User: The target is cofilin from Schizosaccharomyces pombe.

Target sequence: MSFSGVKVSPECLEAFQELKLGKSLRYVVFKMNDTKTEIVVEKKSTDKDFDTFLGDLPEKDCRYAIYDFEFNLGEGVRNKIIFISWSPDVAPIKSKMVYSSSKDTLRRAFTGIGTDIQATDFSEVAYETVLEKVTRK

Starting binder: SELEKELAEFEIFIVARLNPDYPEEEKKEAEAKQMARLFKDNPGLLERLKKAAKGSKEEQQKGQEEFIITFWAWFDEQYKKLNEYKKKYGQ

All structures, and all verdicts on whether binding rises, falls or holds, are computed rather than measured.

Binder R17, in helix 1, touches target M97, S100 and S101 and makes a backbone hydrogen bond to S100. Would R17K help or hurt the interaction?

Expert: Neither, really, by prediction, so the parent sequence stays. Lysine keeps the backbone bond and still meets target M97 and S101. One long, positive side chain seems able to replace the other in this setting.

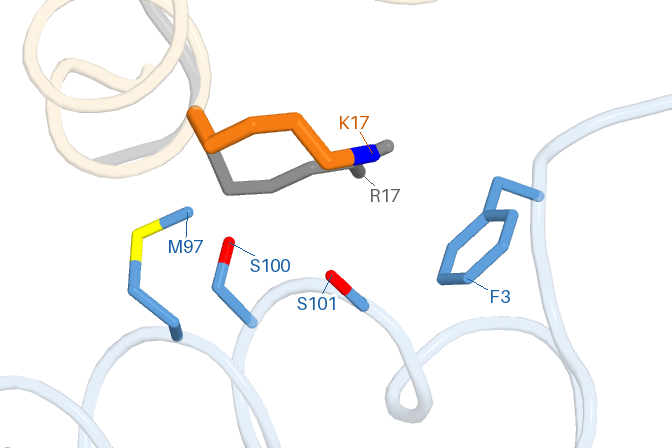
R17K, with the old side chain in gray, the new one in orange, and target F3, M97, S100 and S101 in blue. Here and below, any dashes link polar atoms that lie close in one sampled model; the description keeps to bonds found in a majority of the models.

User: Binder K80, in helix 4, has no lasting contact with the target. Is the binder improved by K80A?

Expert: It appears so in the model, and this mutant becomes the parent sequence. Alanine makes no lasting contact either, though binder R17 now reaches target F3. Alanine favors helices and may steady this one, but the contacts do not clearly explain the gain.

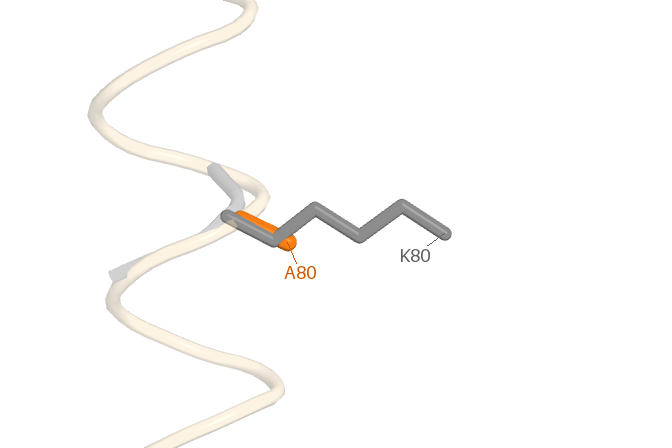
K80A, with no target residue near enough to draw.

User: Binder R17 now touches target F3, M97, S100 and S101, and also hydrogen bonds to S101. In what direction, if any, would R17N move binding?

Expert: Downward, as predicted, so R17 stays. Asparagine keeps target F3, M97 and the backbone bond, and adds a hydrogen bond to S100, but loses S101. Binder M35, L49 and E65 also part from target F3, M1 and T37, respectively. These wider losses may matter more than the shorter side chain itself.

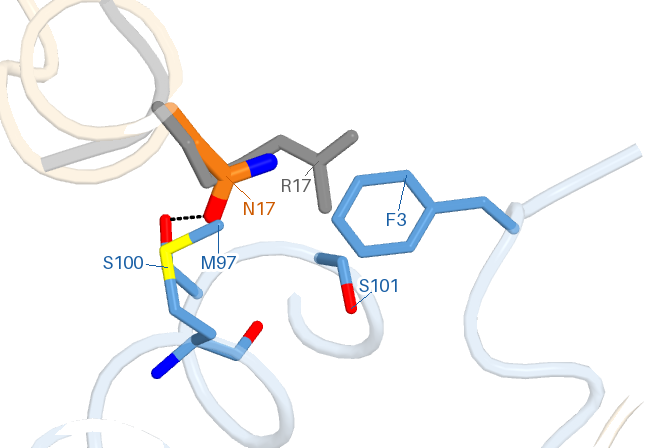
R17N beside target F3, M97, S100 and S101.

User: Binder I14, in helix 1, rests against target I93 and M97. Does the I14M mutant retain less affinity than the parent sequence?

Expert: No, it is predicted to hold more, and I14M is carried forward. Methionine touches only target M97. Binder M35 shifts from target F3 to M1, binder F13 and R17 leave target F3, and binder I68 gains target K36. A flexible, unbranched side chain may fit better against the target's methionine.

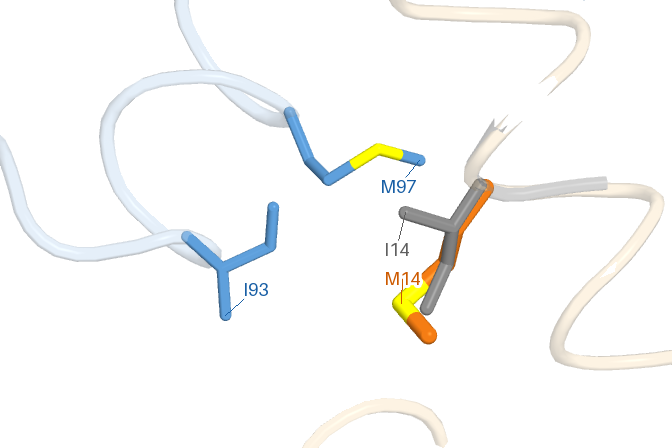
I14M beside target I93 and M97.

User: In this parent sequence, binder R17 touches target M1, M97 and S100, keeps its backbone bond to S100, and bonds to the backbone of M1. Estimate whether R17N improves, impairs or maintains binding here.

Expert: It likely maintains binding, according to the model, and is not adopted. Asparagine gives up target M1 but holds M97 and the backbone bond, with an extra hydrogen bond to S100. Binder F13, E31 and M35 gain target F3, which may compensate and explain why the same mutation costs less here.

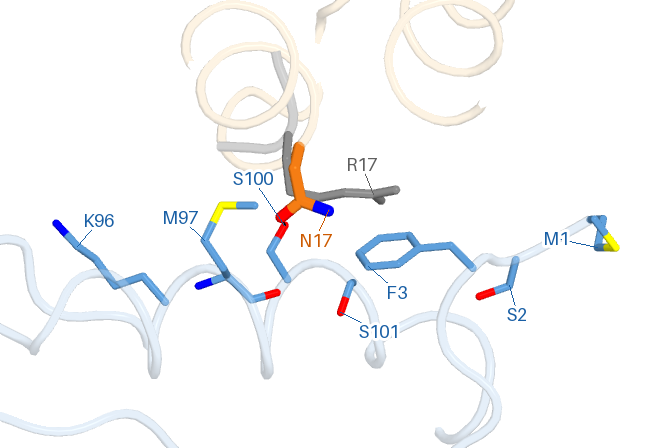
R17N among target M1, S2, F3, K96, M97, S100 and S101.

User: Starting from those same arginine contacts, would R17K help or hurt?

Expert: It is predicted to hurt, so R17 remains. Lysine touches target M97 and S101 and keeps the backbone bond, but loses M1. Binder Q64 and E65 let go of target G5 and T37, while binder F13 and M35 gain target F3. Asparagine loses target M1 without penalty, so that loss alone cannot explain the drop.

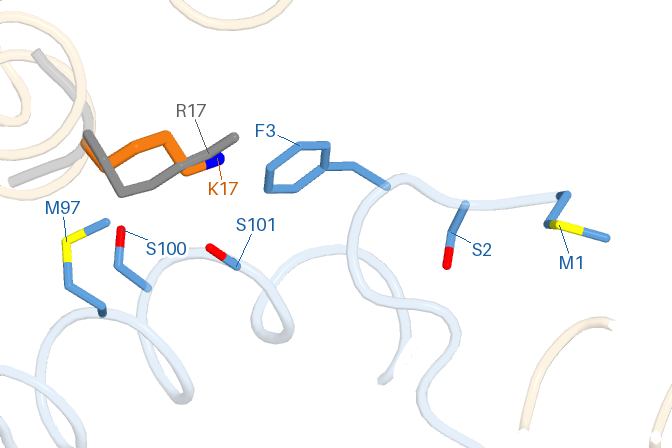
R17K among target M1, S2, F3, M97, S100 and S101.

User: Binder F67, in helix 4, lies against target F3. Is the binder improved by F67M?

Expert: It appears so, with a slight predicted gain, and F67M joins the parent sequence. Methionine touches target S2 as well as F3, and binder F13, E31 and M35 close around that target phenylalanine. Replacing a rigid ring with a pliable chain may give it room to settle.

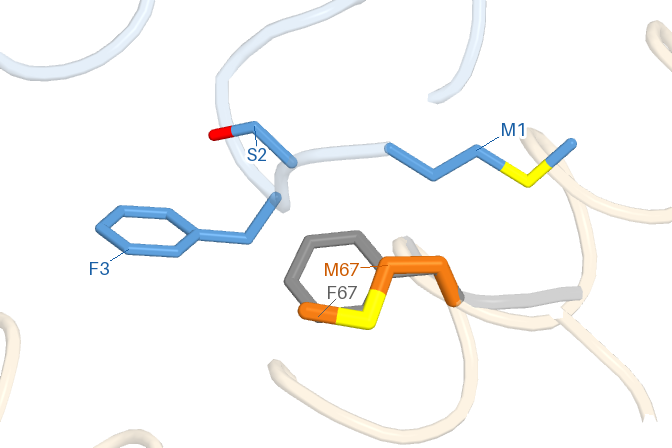
F67M beside target M1, S2 and F3.

User: Binder Q64, in helix 4, touches target M1 and G5 and hydrogen bonds to the backbone of S2 and G5. Which way, if any, would Q64M move binding?

Expert: Predicted binding stays put, as does the parent sequence. Methionine keeps only the contact with target G5 and loses the amide's hydrogen bonds. Binder R17 and E31 form new ones to the backbone of target M1, perhaps offsetting the loss.

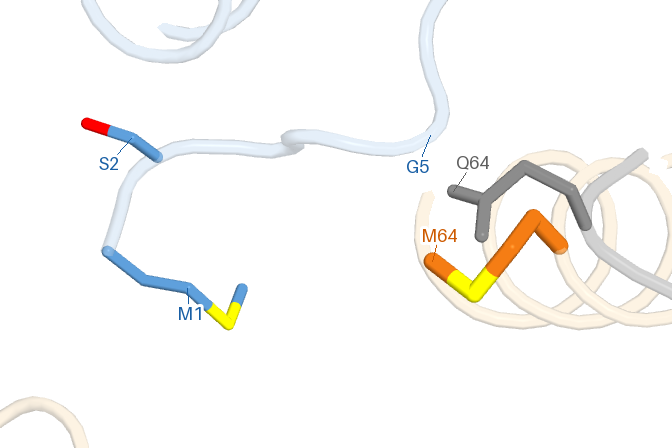
Q64M beside target M1, S2 and G5.

User: Binder A52, in helix 3, only grazes target M1. Does the A52V mutant retain less affinity than the parent sequence?

Expert: No, its computed affinity is about the same, and A52 stays. Valine finds no stable contact, so its extra bulk seems to add nothing. Binder F13 and E31 trade target F3 for M1, suggesting that the target's N-terminus can sit in several comparable ways.

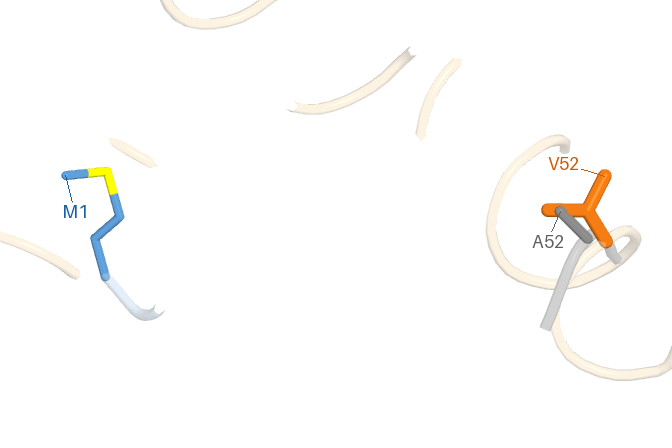
A52V near target M1.

User: Binder R17 is back to touching target M97, S100 and S101, with its backbone bond intact. Estimate whether R17K now improves, impairs or maintains binding.

Expert: It is expected to maintain binding, and is not kept. Lysine touches target F3 and M97 and preserves the backbone bond, while binder M67 gains target M1. The cost of lysine apparently depends on the surrounding sequence, which now includes F67M.

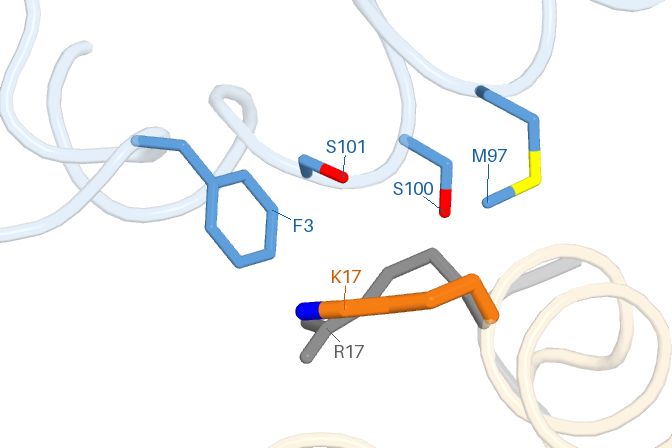
R17K beside target F3, M97, S100 and S101.

User: Binder M14 touches target M97. Would M14F help or hurt the interaction?

Expert: Hurt, the prediction says, so M14 stays. Phenylalanine reaches both target I93 and M97, but binder R17 loses its backbone bond to target S100 and its contact with S101. The bulky ring may push this part of helix 1 out of position. Isoleucine also reaches target I93, yet methionine outperforms both.

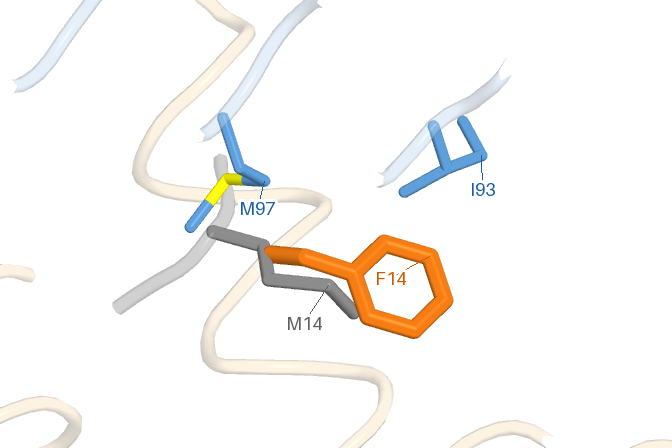
M14F beside target I93 and M97.

User: Binder R17 still meets target M97, S100 and S101. Is the binder improved by R17F?

Expert: It appears not; modelled binding hardly changes, and R17 is retained. The ring lies against target F3, M97 and S101, and the backbone bond to S100 survives. This suggests that the position needs no positive charge in this parent sequence.

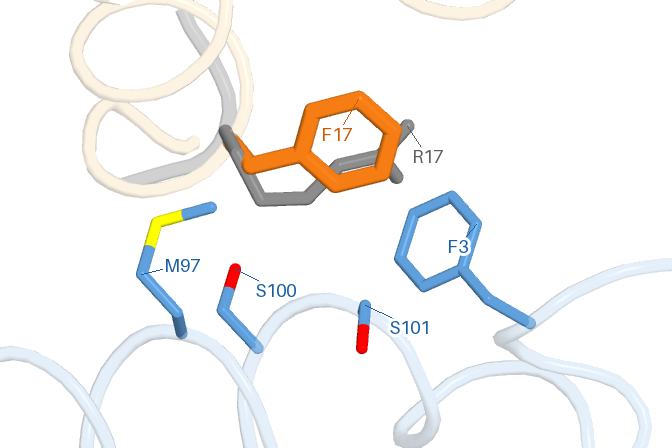
R17F beside target F3, M97, S100 and S101.

User: Binder W72, in helix 4, contacts target F3, M97 and V98. In what direction, if any, would W72F move binding?

Expert: Sharply downward in the prediction, so W72 stays. Phenylalanine touches the same target residues plus K94, but binder F13 and E31 lose target F3, and binder L49 loses target M1. The larger tryptophan ring probably fills the hydrophobic space between the target's N-terminus and helix more completely.

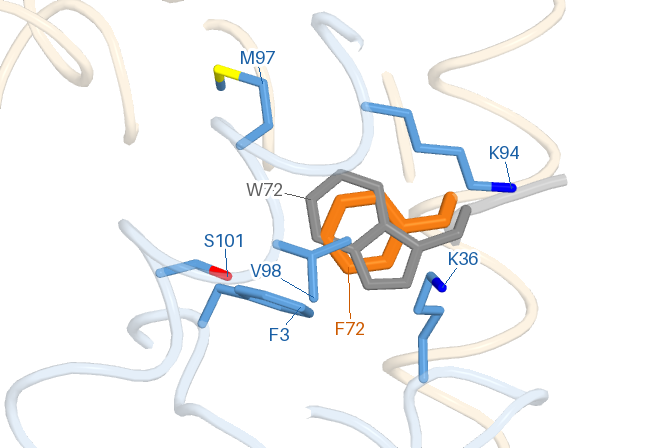
W72F among target F3, K36, K94, M97, V98 and S101.

User: Binder Q60, in helix 4, makes only glancing contact with target M1. Does the Q60E mutant retain less affinity than the parent sequence?

Expert: No, it is predicted to retain about the same, and Q60 stays. Glutamate likewise just brushes target M1, while binder M67 shifts from target F3 to M1. The new charge is probably too peripheral to matter.

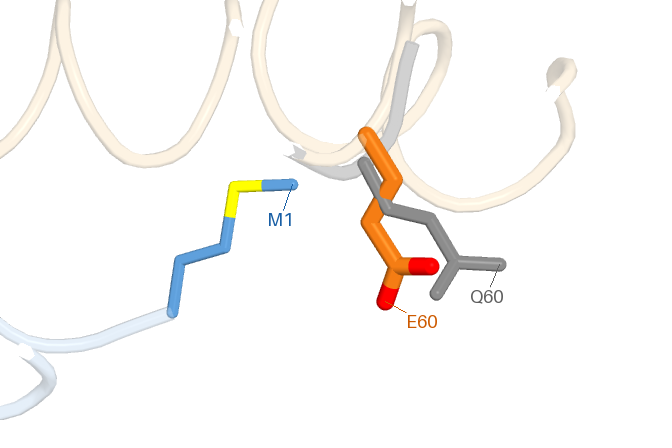
Q60E near target M1.

User: Which design is best overall?

Expert: The one carrying K80A, I14M and F67M, which is predicted to bind far better than the start, with a confidently modelled interface.

Final sequence: SELEKELAEFEIFMVARLNPDYPEEEKKEAEAKQMARLFKDNPGLLERLKKAAKGSKEEQQKGQEEMIITFWAWFDEQYAKLNEYKKKYGQ

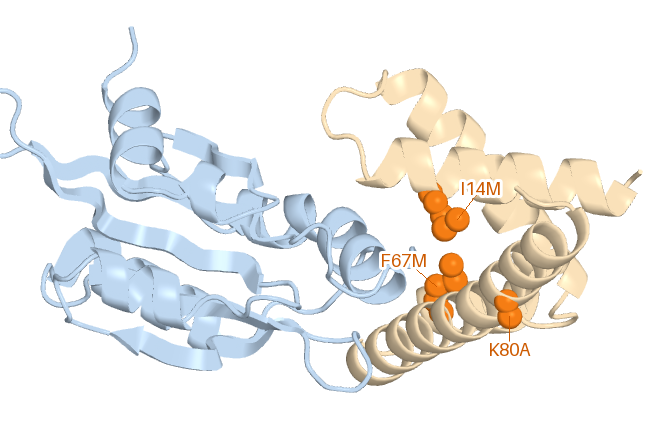
The final complex, with the target in pale blue, the binder in pale orange and the mutated side chains as orange spheres.

User: What does this target want from a binder?

Expert: The predictions favor a hydrophobic face around target F3 and M97. Binder W72 and F13 touch both; binder M35, M67, I68 and F71 surround the former, and M14, L18 and F75 the latter. Around this core, binder D76 forms a salt bridge with target K94, binder Y79 covers target I93, and binder E65, I68 and I69 meet target T37. Most of these positions are not mutated, so their roles rest on the modelled structure alone.

Among the binder residues compared, the predictions favor tryptophan at 72, flexible methionine at 14 and, slightly, at 67, and alanine at 80, away from the interface. Position 17 keeps its backbone bond to target S100 with every side chain tried, but arginine is the safest choice, since lysine and asparagine each hurt in one setting. A52V, Q60E and Q64M offer no predicted gain. The changes to avoid are a bulky phenylalanine at 14 and, above all, shrinking the tryptophan at 72 to phenylalanine.